Substitutions in a minibinder against a Katanobacteria peptidase A2 domain-containing protein

The target is a peptidase A2 domain-containing protein from Katanobacteria.

Target sequence, possibly a single domain: MCAVVIDYRLDRFVDKLGREALVYVPIIDLVLHANHKYSPGLACYLDTGAHYNVFPEEVALASFGMSQKSISKGLELPILGVGGCSATAYGFDVEIIHPYFKFMSKIYFLKNQPFPLLGRVGFMDHFDKITLNEKDKKLELVI

Starting binder sequence: MKATAQFLEYVKRDDVNFLPVRIEDEDGIVQSYTFPVSEDPDEWEEVVEEELDERGFHEVTVKR

This is the structural model for those sequences.
Amino acid sequence: MCAVVIDYRLDRFVDKLGREALVYVPIIDLVLHANHKYSPGLACYLDTGAHYNVFPEEVALASFGMSQKSISKGLELPILGVGGCSATAYGFDVEIIHPYFKFMSKIYFLKNQPFPLLGRVGFMDHFDKITLNEKDKKLELVI
Amino acid sequence: MKATAQFLEYVKRDDVNFLPVRIEDEDGIVQSYTFPVSEDPDEWEEVVEEELDERGFHEVTVKR
């Protein structure tokens, strides 16, 4: 049994008044391996509200030599957006690689998705326990 | 922004070489990154400096 501890990252955003604000967030740097290619290091957000891993389509285009046509051959996942708009994400089997763990998972690529999101099915369900320690600003992953 | 970068223990996983790096900025805020690097340690400092520059750390002091 192994525990991985990852410090939260300080994320900058612009609030509704145009001011910069800082929030500590659980971000995990990962490398993806698919189609005989490796991605660069990707800053991925741990999102307990996401059912699946949903990544920007640009990751597949840039990292795996895919086209929009080849992306559309993936496993379809309808995404219902705010305001009732829908879009389709396309799922592919991908190896998720971190210094202290790796596993095969499904990653859905979505046009106009701004950030790589790590969801409940395909990421969080690979760990026995996940702790968000807000006082210490640390993510703990028990394998 | 200025930062000090501490290289942590290099880890190879499959065909990926990872360098964990702990940074401390001029406000004393500590953050951790994990960068894919080459196998050649002589190249690590340049890669890390470039990666941190892209993230707003434009003057980085490396300590080992």

All structures and binding effects described here are computed, and none is measured.

The first variant changes binder Val16 to Tyr. The model says this weakens the interface with the target. Val16, in the binder's third strand, rests against target Val31 and Tyr38. With tyrosine there is no reliable placement of the binder, so the new contacts are unknown. A large aromatic ring may not fit the space that valine occupies. Val16 stays.

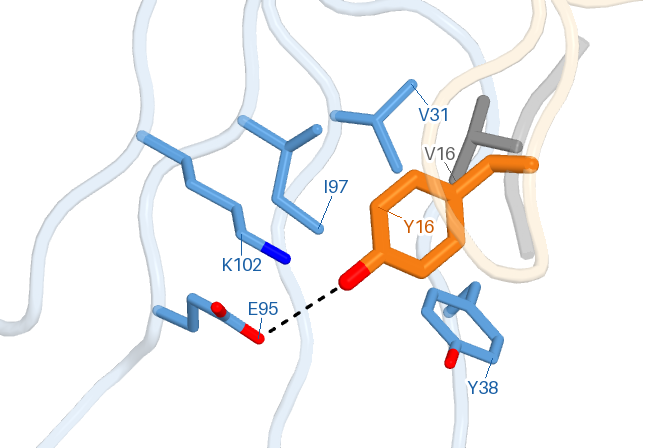
Binder Val16 to Tyr, with the old side chain in gray, the new one in orange, and target Val31, Tyr38, Glu95, Ile97 and Lys102 in blue. In every panel, a dashed line is a polar contact in that particular model; the description keeps to bonds found in a majority of the models.

Under binder Asp15 to Gln, Gln31 to Asn and Ser32 to Gly together, predicted affinity hardly moves. Loop position 15 loses its hydrogen bond to target Tyr38. In the fourth strand, the shorter side chains give up contacts with target Asp7, Arg9 and Leu10, but Asn31 still hydrogen bonds to the Leu10 backbone, and the Gly32 backbone to Arg9. These surviving bonds may matter more than the lost contacts. The variant is set aside.

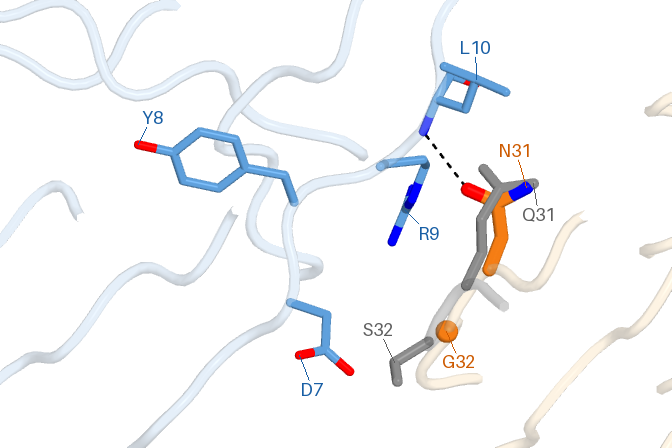
Binder Gln31 to Asn and Ser32 to Gly, beside target Asp7, Tyr8, Arg9 and Leu10.

If Asp14 to Gln, Phe18 to Ile and Tyr33 to Asp are applied to the binder, binding is predicted to fall sharply. Beforehand, Asp14 forms a salt bridge with target Lys102, Phe18 sits against target Val31, Ile97, His98 and Pro99, and Tyr33 lies along target Arg9. The variant yields no trustworthy complex. Removing two aromatic rings is a plausible cause, though this variant cannot separate the three substitutions.

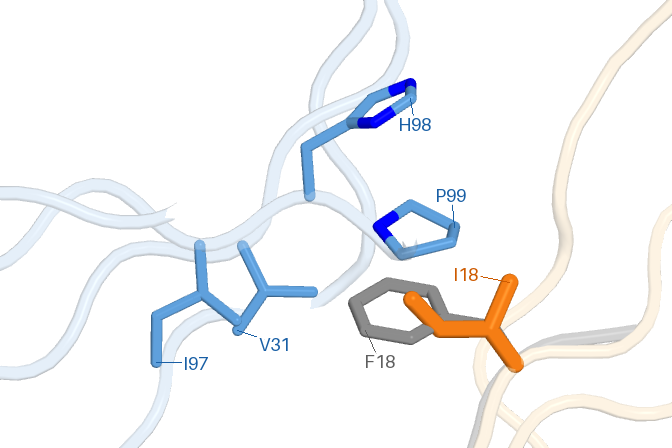
Binder Phe18 to Ile, overlaid on the earlier design's pose, with target Val31, Ile97, His98 and Pro99.

The next variant combines binder Met1 to Glu, Val16 to Leu and Thr34 to Leu. The model says the interface is about as strong as before. Position 1 loses a glancing contact with target Arg12. Leu16 keeps valine's partners and reaches target Ile97, while Leu34 adds packing against target Asp29. Elsewhere, binder Val11 and Arg13 lose touch with target Tyr100 and Ile97 respectively, so gains and losses may cancel. None is kept.

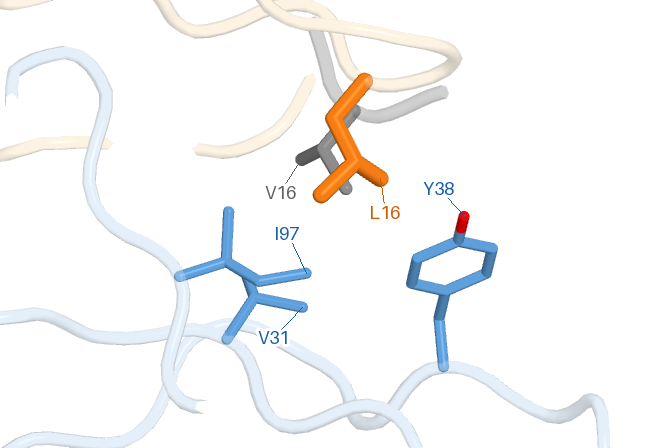
Binder Val16 to Leu, with target Val31, Tyr38 and Ile97.

Under binder Phe18 to Glu, computed affinity moves steeply downward. The ring, on the third strand, normally covers the largely nonpolar patch of target Val31, Ile97, His98 and Pro99. The variant cannot be placed with confidence. A carboxylate is costly to remove from water and probably makes a poor replacement on this surface.

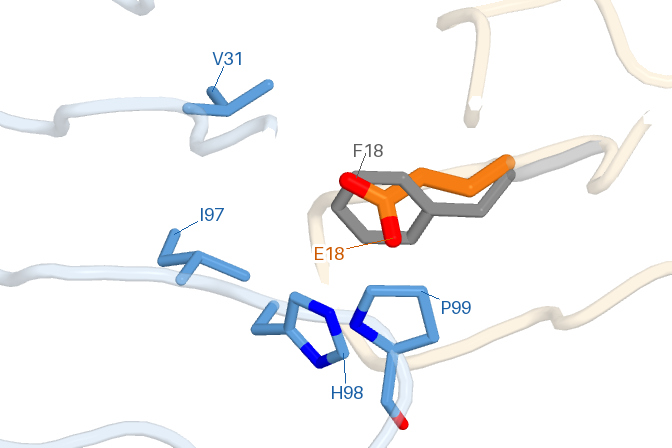
Binder Phe18 to Glu, superimposed on the earlier design's pose, near target Val31, Ile97, His98 and Pro99.

If binder Asp15 to Phe is applied, binding is expected to stay roughly flat. Phenylalanine still leans on target Tyr38 but cannot make aspartate's hydrogen bond. Binder Ile29 gains a contact with target Tyr24, and binder Pro36 loses one with target Val31. The extra ring seems to offer no net benefit, and Asp15 stays.

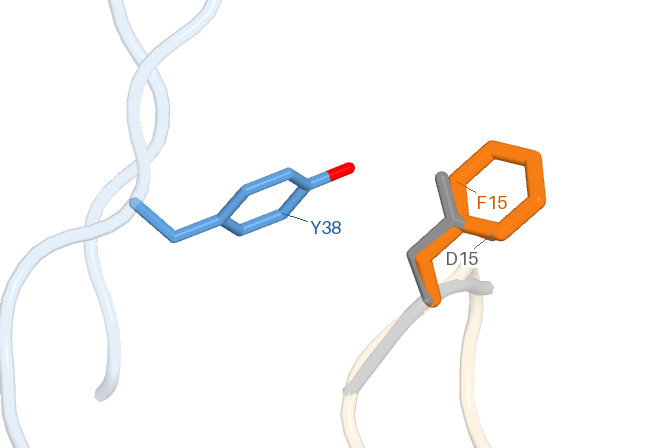
Binder Asp15 to Phe, next to target Tyr38.

For binder Asp15 to Gly, the model says the strength of the interface is essentially intact. Glycine only grazes target Tyr38, but neighbouring binder Asp14 now bonds to that tyrosine through its backbone and also meets target Ile97. The loop appears able to compensate for the missing side chain. The substitution is not adopted.

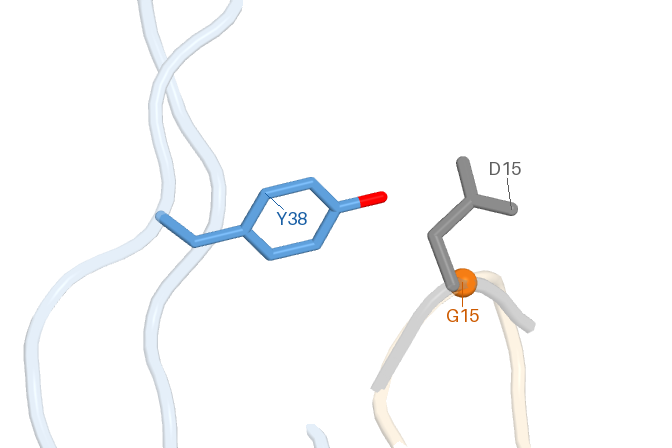
Binder Asp15 to Gly, with target Tyr38.

Under binder Val16 to Met, predicted affinity moves downward. Methionine still touches target Val31 and Tyr38, but binder Asp15 loses its packing against Tyr38 and binder Pro36 separates from Val31. The long, unbranched side chain may disturb its neighbours in a way that leucine does not. The starting sequence remains the best design so far.

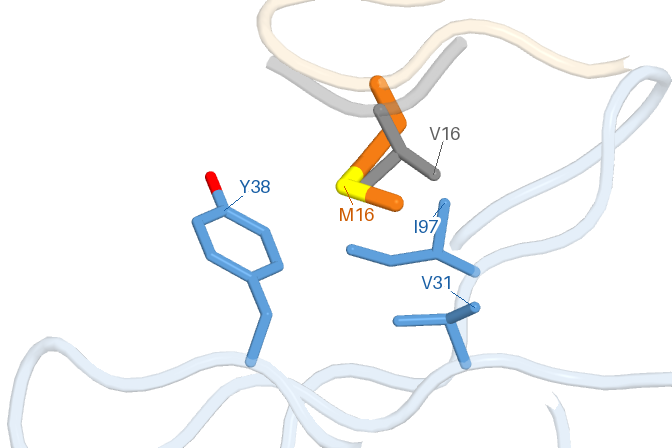
Binder Val16 to Met, among target Val31, Tyr38 and Ile97.

If Tyr33 to Phe is applied to the binder, binding is predicted to go up. Both rings lie against target Arg9 from the fourth strand, and the only other difference is that binder Ser32 loses its packing against target Asp7. The contacts do not explain the gain, although shedding a hydroxyl with no bonding partner on the target could make the ring easier to bury. This variant becomes the best design so far.

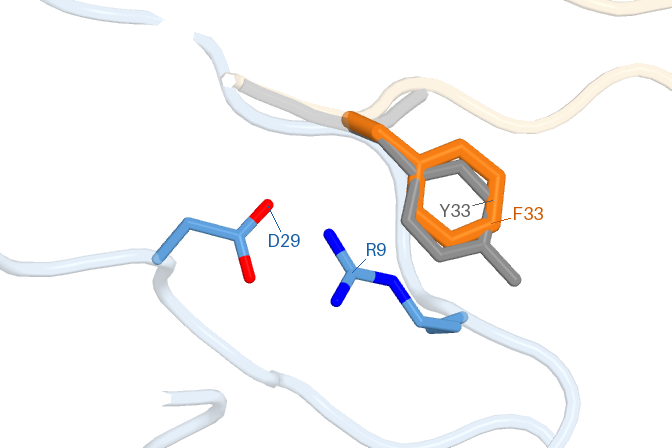
Binder Tyr33 to Phe, with target Arg9 and Asp29.

On this new background, binder Phe18 to Ile is tried alone. The model says it greatly weakens the interface, and no dependable bound structure emerges. Isoleucine is hydrophobic too, so the patch of target Val31, Ile97, His98 and Pro99 seems to need the size or flat shape of the ring. This substitution could by itself account for the loss in the earlier triple variant containing it.

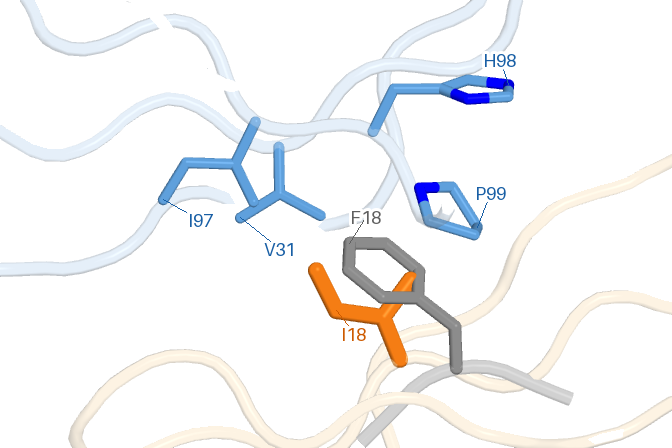
Binder Phe18 to Ile, facing target Val31, Ile97, His98 and Pro99.

Under binder Arg22 to Lys, modelled affinity does not move appreciably. This third-strand position makes no lasting contact with the target in either form, and its positive charge is conserved. Binder Val16 picks up target Ile97 without evident benefit. Arg22 stays.

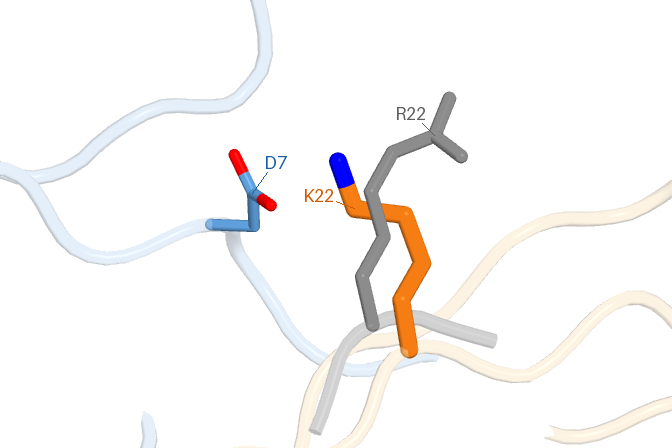
Binder Arg22 to Lys, shown with target Asp7.

If binder Val11 to Phe, Arg13 to Phe and Asp14 to Glu are applied together, binding is expected to drop a long way. In the second strand, Val11 rests on target Pro99 and Tyr100, while Arg13 touches target Ile97 and Pro99 and hydrogen bonds to the Pro99 backbone. Asp14 pairs with target Lys102. The variant's position on the target is uncertain. Two new rings might crowd this region, and phenylalanine cannot replace a side-chain hydrogen bond, but no single substitution can be blamed.

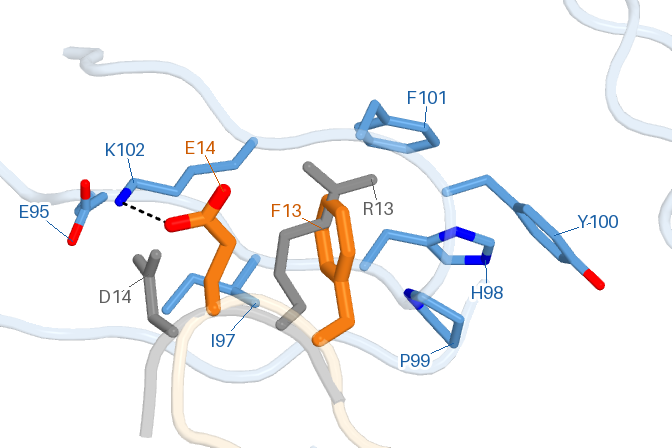
Binder Arg13 to Phe and Asp14 to Glu, with target Glu95 and Ile97 through Lys102.

The next variant changes binder Arg13 to Asn. The model says this strengthens the interface. Arginine's hydrogen bond to the target Pro99 backbone gives way to bonds with the backbone of target His98 and Phe101. Packing against Pro99 remains, and binder Val16 takes over the contact with target Ile97. A short amide can both donate and accept hydrogen bonds, which probably suits this stretch of backbone. Asn13 joins Phe33 in the best design so far.

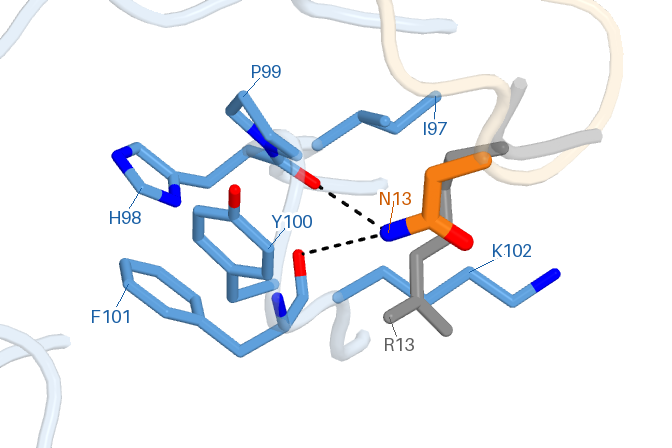
Binder Arg13 to Asn, beside target Ile97 through Lys102.

Under binder Thr34 to Asn, predicted affinity stays about where it is. Either residue hydrogen bonds to target Asp29 through its backbone and sits against target Pro99. A main-chain bond needs no particular side chain, which may explain why this fourth-strand position also tolerates leucine. The variant is not carried forward.

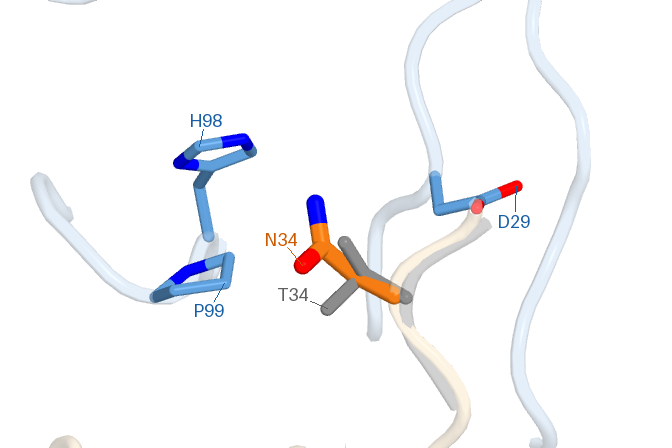
Binder Thr34 to Asn, with target Asp29, His98 and Pro99.

If binder Val30 to Ile is applied, computed binding stays nearly flat. Although its fourth-strand neighbours touch the target, position 30 has no persistent contact before or after, so the added carbon presumably has nothing to engage. Val30 stays.

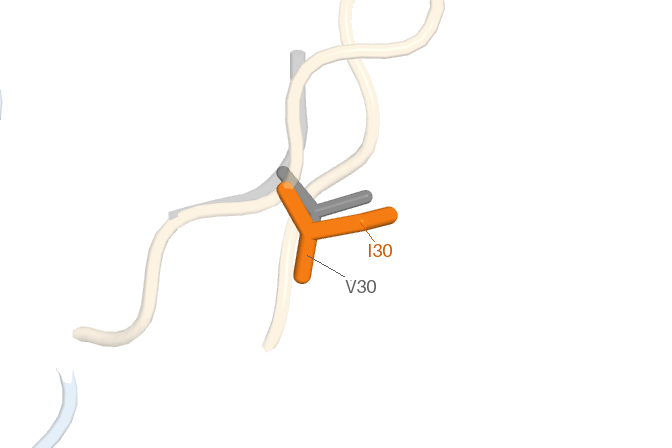
Binder Val30 to Ile, with no target residue near enough to draw.

Another variant combines binder Asp14 to Gly, Asp27 to Asn and Thr34 to Asn. The model says the set strengthens the interface. Gly14 gives up the salt bridge with target Lys102, but the change also removes a negative charge close to target Glu95. Loop position 27 has no stable target contact either way, and Asn34 keeps threonine's contacts. Since Thr34 to Asn alone makes little difference, the gain probably involves one or both loop substitutions, perhaps through reduced repulsion or a freer backbone beside Asn13. All three are carried forward.

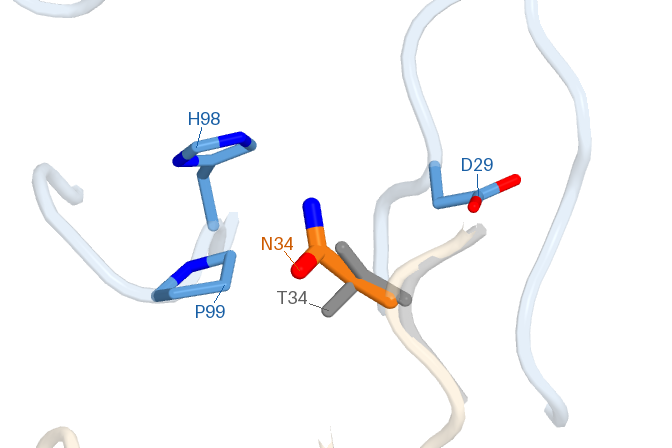
Binder Thr34 to Asn in the combined variant, near target Asp29, His98 and Pro99.

Under binder Phe18 to Glu, now on this updated design, predicted affinity again moves far downward. No convincing bound arrangement is found. The accumulated substitutions apparently cannot make up for replacing the ring on target Val31, Ile97, His98 and Pro99 with a charge. Phe18 stays.

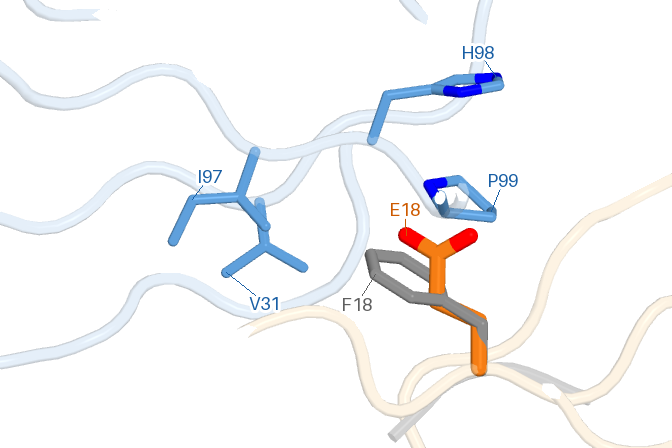
Binder Phe18 to Glu, laid over the earlier design's pose, with target Val31, Ile97, His98 and Pro99.

The best design overall carries Arg13 to Asn, Asp14 to Gly, Asp27 to Asn, Tyr33 to Phe and Thr34 to Asn. It is predicted to bind far better than the starting design, and its interface is modelled with confidence.

Final binder sequence: MKATAQFLEYVKNGDVNFLPVRIEDENGIVQSFNFPVSEDPDEWEEVVEEELDERGFHEVTVKR

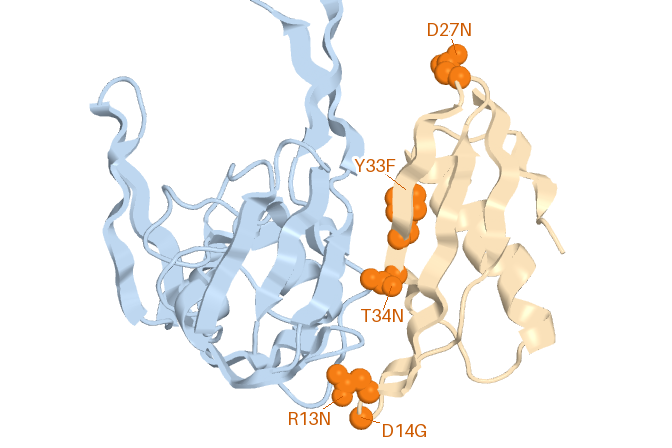
The whole final complex, with the target in pale blue, the binder in pale orange and the side chains that differ from the start as orange spheres.

Against this target, the predictions favor a nonpolar centre with binder Phe18 covering target Val31, Ile97, His98 and Pro99. Beside it, binder position 16 suits a branched aliphatic residue such as valine or leucine, while binder Val11 and Pro36 extend the packing. At binder position 13 they favor asparagine, bonded to the backbone of target His98 and Phe101, and at 33 phenylalanine over tyrosine against target Arg9. Binder positions 31, 32 and 34 hold target Leu10, Arg9 and Asp29 through hydrogen bonds involving backbone atoms and, like position 15, accept some variety. Neutral residues at binder positions 14 and 27 are favored as part of a combination, and the salt bridge to target Lys102 appears dispensable. The predictions argue against glutamate or isoleucine at binder position 18, tyrosine or methionine at 16, and phenylalanines at 11 and 13 combined with glutamate at 14.